# Side-chain swaps in a minibinder against a Clostridium phage adaptor

The starting design is a three-helix minibinder of 67 residues: SAEALAAELRESIARFRRAMARGKPNARAYLMYEIRIGYQYARRYGLRTREVLALIAEMIQLFRESQ

Its target is a putative phage head-tail adaptor from Clostridium: MALYTINPGEFKHFIQIGKYIYQGKDDDNIPVEKFEIKLKAKAQIINVSGKEIALNEGKANVVNKRFIIRYPRHIDICTDDVIIYNNKNYNITYPSDIKEQHKYLEIVAELIE

The two are predicted to dock like this:
């Protein structure tokens, strides 16, 4: 596992964390969803070692990132939540309270593009 | 099961194509949602078989081509 340094001065990247909520189906039975924001935050972003995973001979890829934010009060971040960063949706794989100190939350998430 | 997931992914592709043929403005958002949920489910339940991943990659390619 690669080591990384938490640098609050690098908490510069705007992200939205929230959940897509099912809104029913349209008249063609296509599901409709709406993104409900739980949290807007500034994050340090660290690329996760262990490379992009190529799908279907490189026609698509899975990209992993770590998002480090100040620990949010009164808001639970769950594996069902999504991070929106630069208009891309990252599926959260796990959140972790760094050193169990309630100061920083590390969120590992993946993008399929 | 991986077979059931693959069937759901094929249905998602069919719905996307139908939505595009009808000019539905939400077709691309629907496809991206199905890609995200499909991969997340496959990862969580250990269903990232060759067939499932190929279908997900095909959906991503359809999404790219639909711009």
């Amino acid at each position: 596992m690669a080591l990384y340094t938490i640098n609050p001065g690098e908490f510069k990247h705007f992200i939205q964390i929230g959940k897509y909520i099912y809104q029913g189906k349209d008249d063609d039975n296509i599901p409709v969803e709406k993104f409900e924001i739980k949290l807007k935050a500034k994050a340090q972003i660290i690329n996760v070692s262990g490379k992009e995973i190529a799908l279907n001979e490189g026609k698509a890829n899975v990209v992993n990132k770590r998002f480090i934010i100040r620990y949010p009060r009164h808001i639970d971040i769950c594996t069902d939540d999504v991070i929106i960063y630069n208009n891309k949706n990252y599926n959260i794989t796990y959140p972790s309270d760094i050193k169990e100190q309630h100061k920083y939350l590390e969120i590992v998430a993946e993008l399929i593009e | 099961s991986a077979e059931a997931l693959a069937a759901e992914l094929r249905e998602s592709i069919a719905r996307f194509r139908r939505a595009m043929a009808r000019g539905k403005p939400n077709a691309r958002a629907y496809l991206m949602y199905e890609i995200r949920i499909g991969y997340q489910y496959a990862r969580r339940y250990g269903l990232r078989t060759r067939e499932v991943l190929a279908l997900i990659a095909e959906m991503i390619q359809l999404f790219r081509e639909s711009q």

The binder's helix 2 lies across the target's strands, where binder Arg43 pairs with target Glu110. Binder Arg22 and Lys24 reach the target's loop residue Asp28, while helix 3 rests against target Leu55, Ala60, Ile112 and Glu113.

All structures and binding effects here are computed, not measured. Each variant is built on the running best and compared with it, and its swaps are kept only where stated.

1. Binder Tyr33, in helix 2, rests on target Glu33. Is the predicted effect of p.Tyr33Arg on affinity enhancing, neutral or detrimental? Strongly enhancing, and this variant becomes the running best. The arginine packs against target Pro31 and Glu33 and forms a salt bridge with the latter. Adding charge pairing to the packing probably explains the gain.

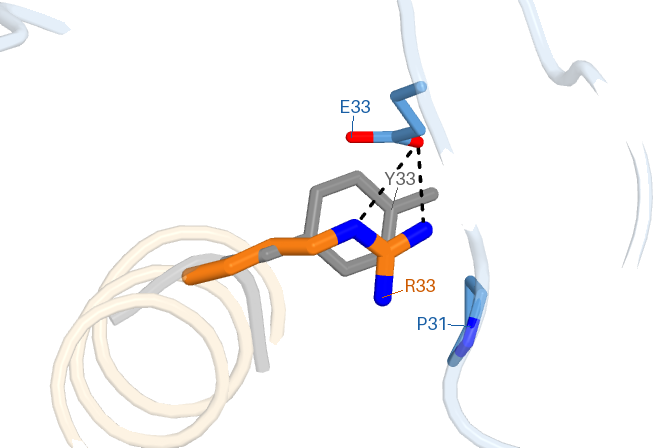
The p.Tyr33Arg swap, old side chain gray and new orange, with target Pro31 and Glu33 in blue. The close-ups each come from a single predicted structure, whose polar contacts are dashed; the text follows the consensus of the predictions, so the two can differ.

2. Binder Tyr30, in helix 2, lies against target Ile30 and Pro31. Is p.Tyr30Ile a good or bad idea for binding? A bad one: predicted binding drops sharply. The isoleucine only grazes those residues, and binder Arg33 loses touch with target Pro31. A shorter, branched side chain seems unable to cover this nonpolar patch as the ring does.

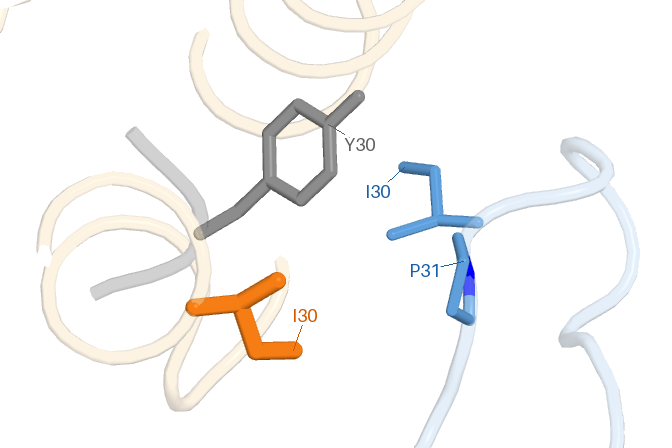
The p.Tyr30Ile swap beside target Ile30 and Pro31.

3. Binder loop residue Asn26 brushes target Asp26 and Ile30, while Ile60 in helix 3 contacts target Ala60, Ile112 and Glu113. Is binding preserved with p.Asn26Arg and p.Ile60Gln? It is predicted to improve, and both swaps carry forward. In a shifted pose, Arg26 pairs with target Asp26, lies against target Ile30 and Val32, and hydrogen-bonds to the target's Pro31 backbone. Gln60 bonds to the backbone of target Leu111 and Ile112. These polar contacts plausibly help, but neither swap can be credited alone.

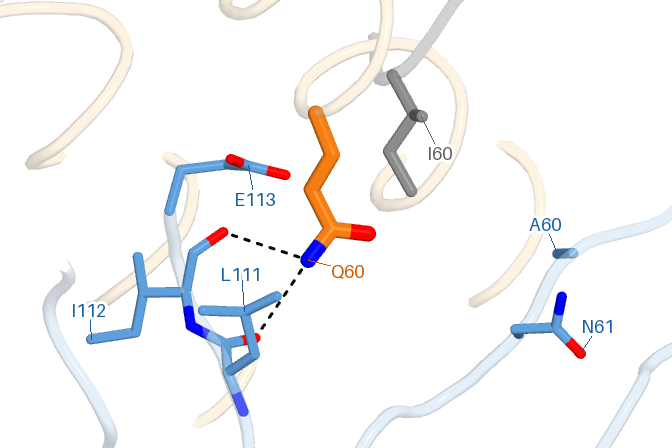
The p.Ile60Gln swap with target Ala60, Leu111, Ile112 and Glu113.

4. Binder Arg48, in a loop, forms a salt bridge with target Glu110. Is p.Arg48Met affinity-enhancing, affinity-reducing or neutral? Strongly affinity-reducing, by prediction. Methionine finds no lasting contact, and the pose shifts. It is long but uncharged, which suggests that charge is what counts here.

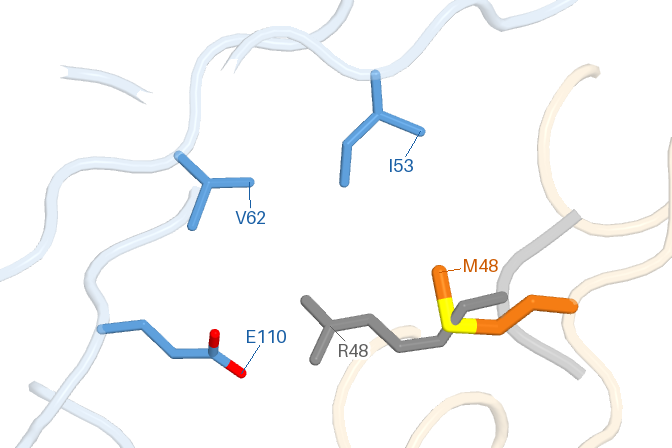
The p.Arg48Met swap with target Ile53, Val62 and Glu110.

5. Binder Arg43 and Arg44, in helix 2, both pair with target Asp80, and Arg43 also touches target Thr93. Do p.Arg43Pro and p.Arg44Ile together raise, lower or preserve binding? They greatly lower predicted binding. No reliable pose emerges. Losing the charges may be responsible, and proline may also distort the helix.

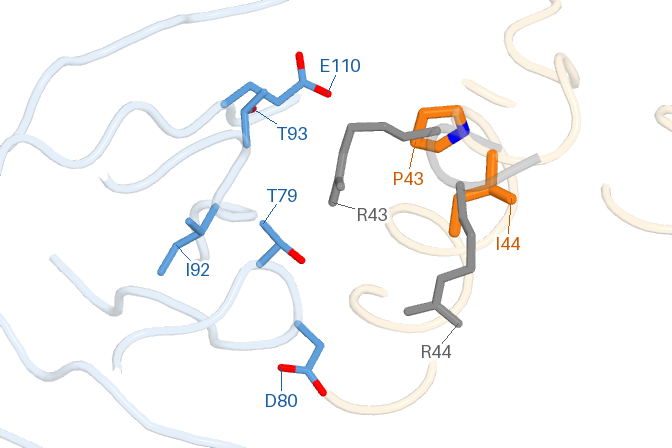
The p.Arg43Pro and p.Arg44Ile swaps with target Asp80, Thr93 and Glu110.

6. Binder Arg43 pairs with target Asp80, and Arg64 in helix 3 with target Glu113. How would you class the effect of p.Arg43Ile plus p.Arg64Met on affinity? Severely detrimental, as computed. The binder cannot be placed with confidence. Both swaps take a positive partner from an acidic residue, a likely cost whose shares cannot be separated.

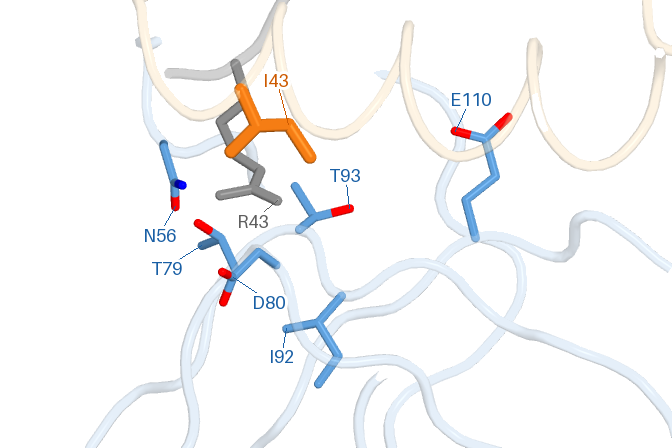
The p.Arg43Ile swap with target Asp80, Thr93 and Glu110.

7. Binder Arg43 contacts target Asp80 and Thr93. Is p.Arg43Lys a good or bad idea? Bad, since modelled binding falls steeply. The lysine pairs with target Glu110 instead, the pose moves, and binder Arg36 loses its salt bridge to target Glu33. Charge alone appears insufficient, perhaps because arginine's broad guanidinium group offers a reach and bonding geometry that lysine lacks.

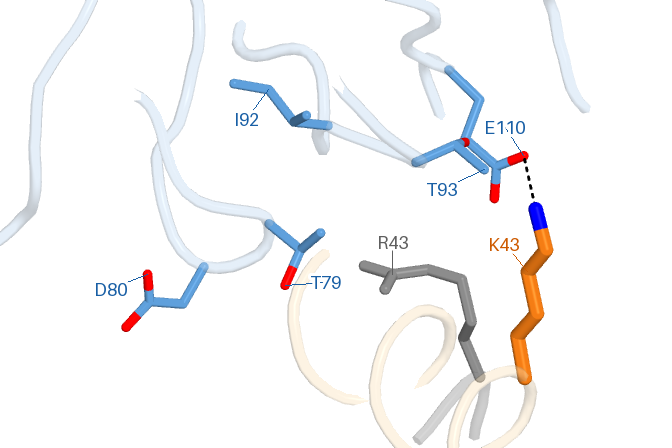
The p.Arg43Lys swap near target Asp80, Thr93 and Glu110.

8. Binder Arg33 pairs with target Glu33, while Gln40, also in helix 2, hydrogen-bonds to target Asn91 and the target's Asp80 backbone. Does binding hold up under p.Arg33Glu and p.Gln40Tyr? No, it is predicted to be much reduced. There is no dependable pose to inspect. Repulsion between glutamates is a plausible cause, as is a bulky ring displacing the amide's hydrogen bonds.

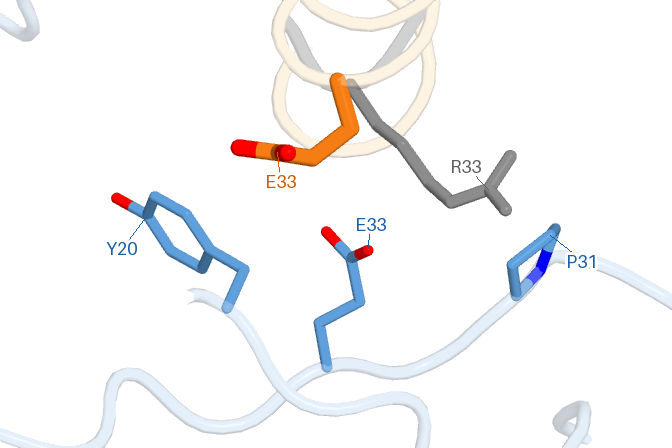
The p.Arg33Glu swap, overlaid on the earlier pose, with target Tyr20, Pro31 and Glu33.

9. Binder Tyr39, in helix 2, leans on target Glu110, the salt-bridge partner of binder Arg48. Is the variant with p.Tyr39Ile and p.Arg48Leu affinity-enhancing, affinity-reducing or neutral? Heavily affinity-reducing in the model. Its placement is uncertain. Variant 4 suggests that losing Arg48 could suffice, so little can be concluded about isoleucine at binder position 39.

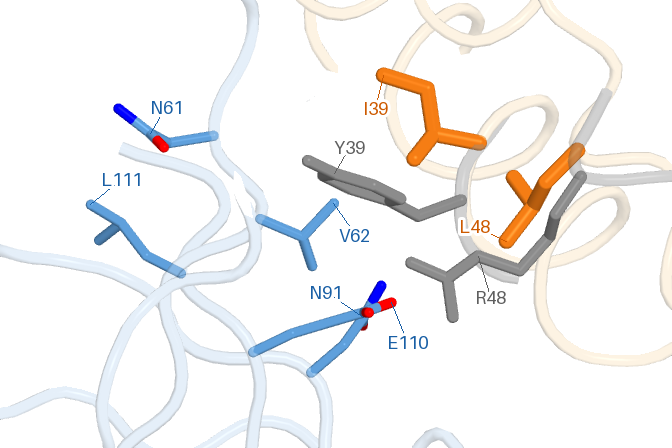
The p.Tyr39Ile and p.Arg48Leu swaps, overlaid on the earlier pose, with target Val62, Asn91 and Glu110.

10. Consider p.Ile35Phe, at a helix 2 residue that sits against target Ile112. Does it raise, lower or preserve binding? It lowers expected binding by a wide margin. No trustworthy pose is available to explain why. Both residues are hydrophobic, so the larger, rigid ring may simply not fit.

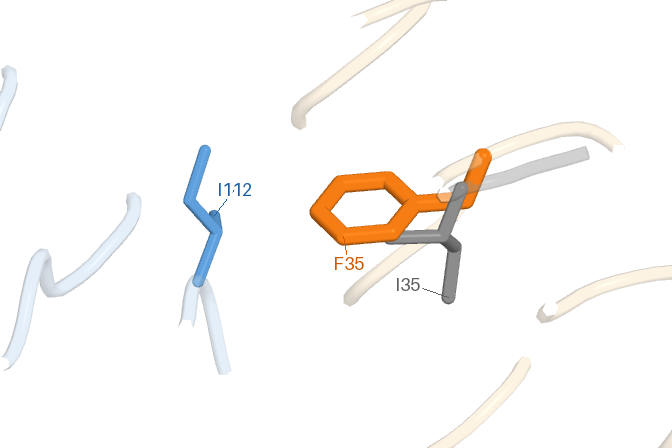
The p.Ile35Phe swap beside target Ile112.

11. Binder Arg44 makes a salt bridge with target Asp80. Is p.Arg44His enhancing, neutral or detrimental? Detrimental to predicted affinity. Histidine keeps no stable hold on the target, and binder Arg43 trades its own bridge to target Asp80 for backbone hydrogen bonds. Shorter and mostly uncharged, histidine is probably a poorer partner for the aspartate.

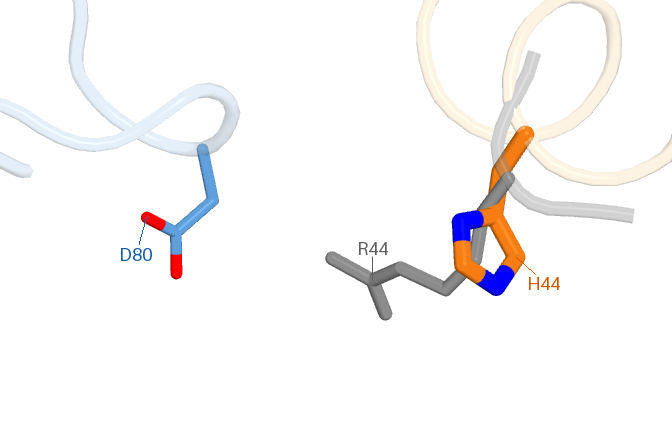
The p.Arg44His swap with target Asp80.

12. Binder Arg33 and Arg36, in helix 2, both pair with target Glu33, and Arg36 also lies against target Tyr20 and Ile112. Is combining p.Arg33Met with p.Arg36Phe a good idea? No, computed binding plunges. The model settles on no convincing arrangement. Nonpolar replacements would leave the target glutamate without either partner, which may account for the loss.

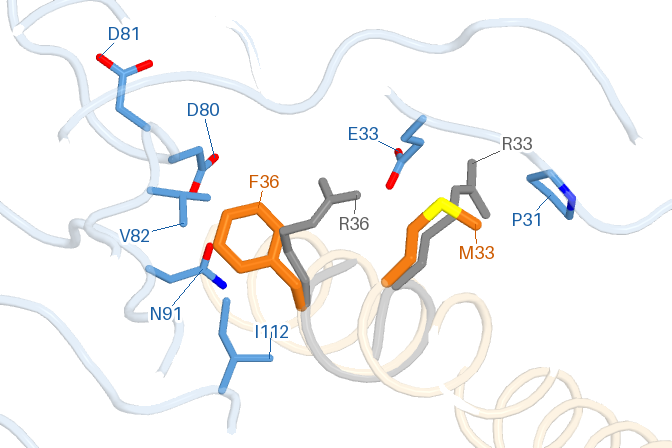
The p.Arg33Met and p.Arg36Phe swaps, overlaid on the earlier pose, with target Pro31, Glu33, Asn91 and Ile112.

13. Binder Arg26 pairs with target Asp26 and touches target Ile30, Pro31 and Val32, whereas Arg50 in helix 3 only skims target Ala54 and Leu55. Is binding preserved with p.Arg26Met and p.Arg50Asn? No, predicted binding is far weaker. The pose is unresolved. Arg26 has more contacts to lose and is the likelier cause, though this variant does not isolate it.

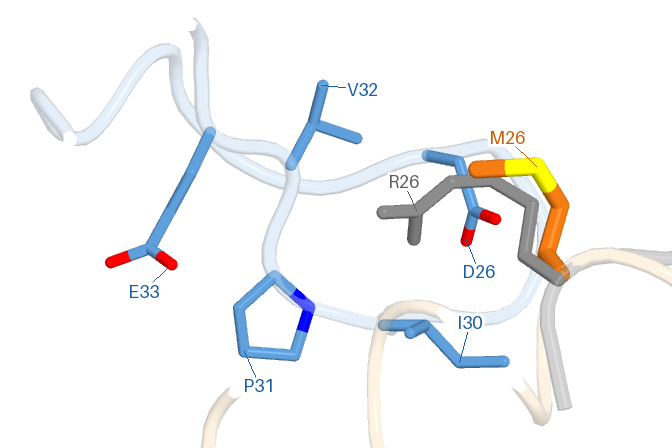
The p.Arg26Met swap with target Asp26, Ile30, Pro31 and Val32.

14. Binder Gln40 hydrogen-bonds to target Asn91 and the target's Asp80 backbone. Would you class p.Gln40Leu as affinity-enhancing, affinity-reducing or neutral? The prediction is strongly affinity-reducing. Leucine still touches target Asn91 but makes neither bond, and binder Arg43 and Arg44 both lose their bridges to target Asp80. The amide likely helps organize this polar cluster.

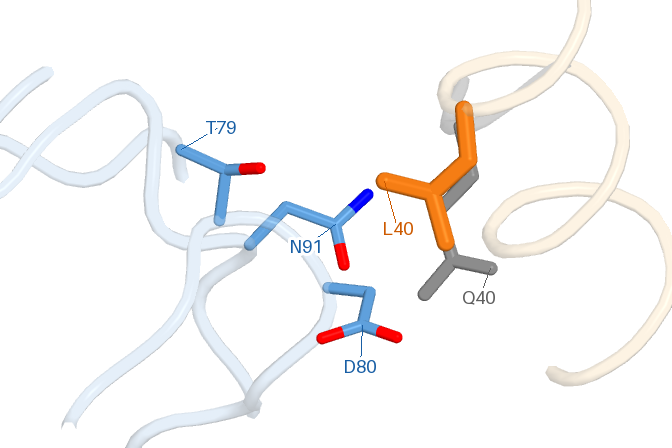
The p.Gln40Leu swap with target Thr79, Asp80 and Asn91.

15. Consider p.Tyr39Gln, which replaces the binder ring resting on target Glu110. Does it raise, lower or preserve binding? It raises predicted binding and joins the running best. Glutamine keeps that packing and hydrogen-bonds to target Asn91, Glu110 and the Leu111 backbone. Binder Arg43 switches from target Asp80 to Glu110. An amide, able to donate and accept hydrogen bonds, seems well matched to this polar site.

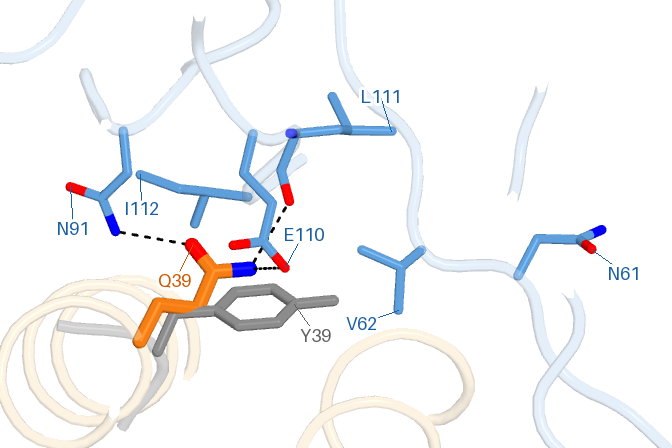
The p.Tyr39Gln swap with target Asn91, Glu110 and Leu111.

16. Binder Arg43 now pairs with target Glu110 and touches target Thr93. Is p.Arg43Ile on its own enhancing, neutral or detrimental? Highly detrimental to modelled affinity. Isoleucine nestles against target Asn91, Glu110 and Ile112, but the salt bridge is gone, as is binder Arg36's backbone bond to target Asn91. Packing apparently cannot make up for the arginine.

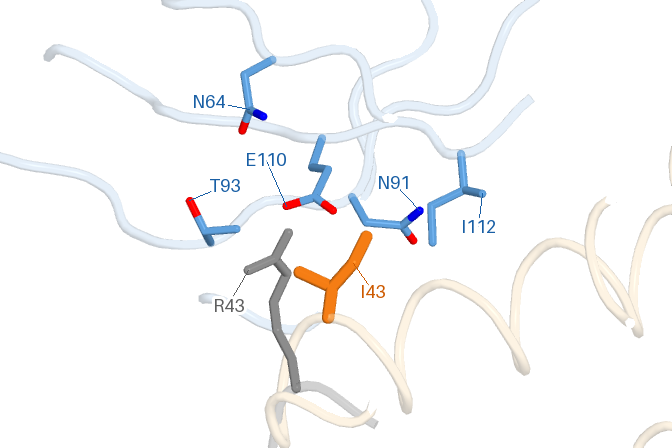
The p.Arg43Ile swap with target Asn91, Thr93, Glu110 and Ile112.

17. Binder Arg36 lies against target Tyr20, Val82 and Ile112, pairs with target Glu33, and bonds through its backbone to target Asn91. Is p.Arg36Lys a good or bad idea? Bad, as predicted binding drops. Lysine reproduces all of these interactions, so the contacts do not explain the decline.

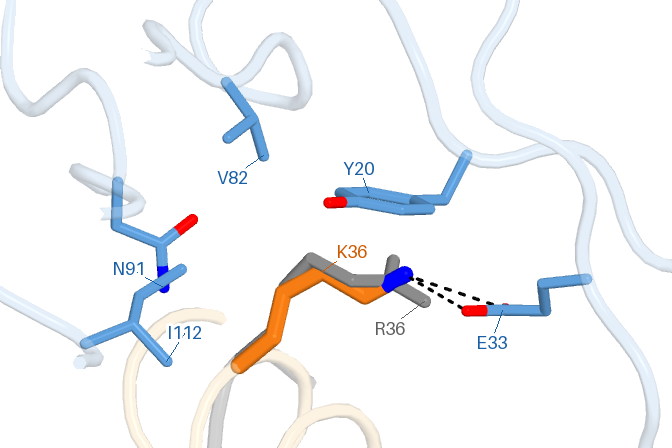
The p.Arg36Lys swap with target Tyr20, Glu33, Val82, Asn91 and Ile112.

18. Binder Arg43 sits against target Thr93 and bridges to target Glu110. Is binding preserved with p.Arg43Asp? No, it is expected to be greatly reduced. The complex has no well-defined pose. Aspartate is short and negative, so it probably both forfeits the bridge and repels the glutamate.

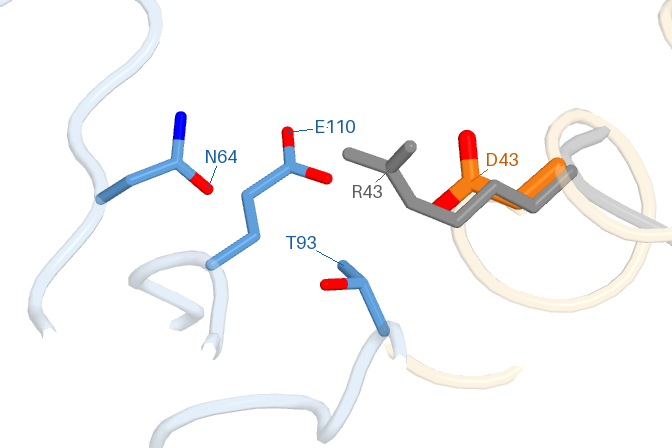
The p.Arg43Asp swap, overlaid on the earlier pose, with target Asn64, Thr93 and Glu110.

The best design overall is variant 15, which carries p.Asn26Arg, p.Tyr33Arg, p.Tyr39Gln and p.Ile60Gln and is predicted to bind far better than the start: SAEALAAELRESIARFRRAMARGKPRARAYLMREIRIGQQYARRYGLRTREVLALIAEMQQLFRESQ

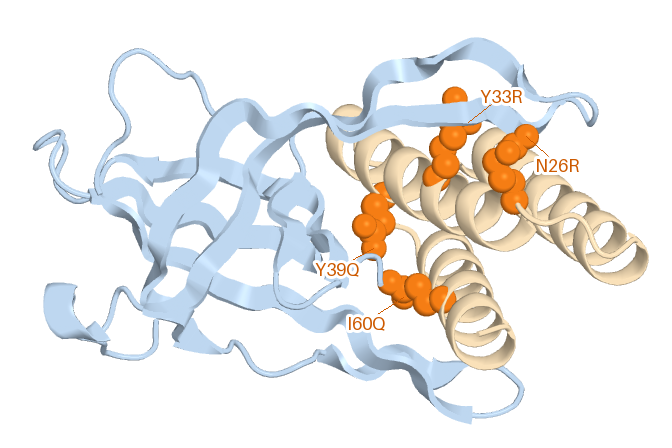
The whole final complex, target pale blue and binder pale orange, with side chains that differ from the start as orange spheres.

The predictions favor a binder that meets this target's acidic residues with arginine. Helix 2 carries most of the interface, with binder Arg33 and Arg36 at target Glu33, and binder Arg43, joined by loop residue Arg48, at target Glu110. Arginine is also preferred to histidine at binder position 44, near target Asp80.

Where the target offers backbone groups and Asn91, the predictions favor glutamine, at binder positions 39 and 40. Binder Arg26 and Gln60 are favored as a pair, reaching target Asp26 and the target's C-terminal backbone respectively. Nonpolar contacts appear to depend on shape, with tyrosine preferred to isoleucine at binder position 30 and isoleucine to phenylalanine at 35.

The swaps to avoid, by these predictions, are those that neutralize or reverse the interface arginines or make binder position 40 hydrophobic. Even lysine, which keeps the charge, falls short of arginine at binder positions 36 and 43.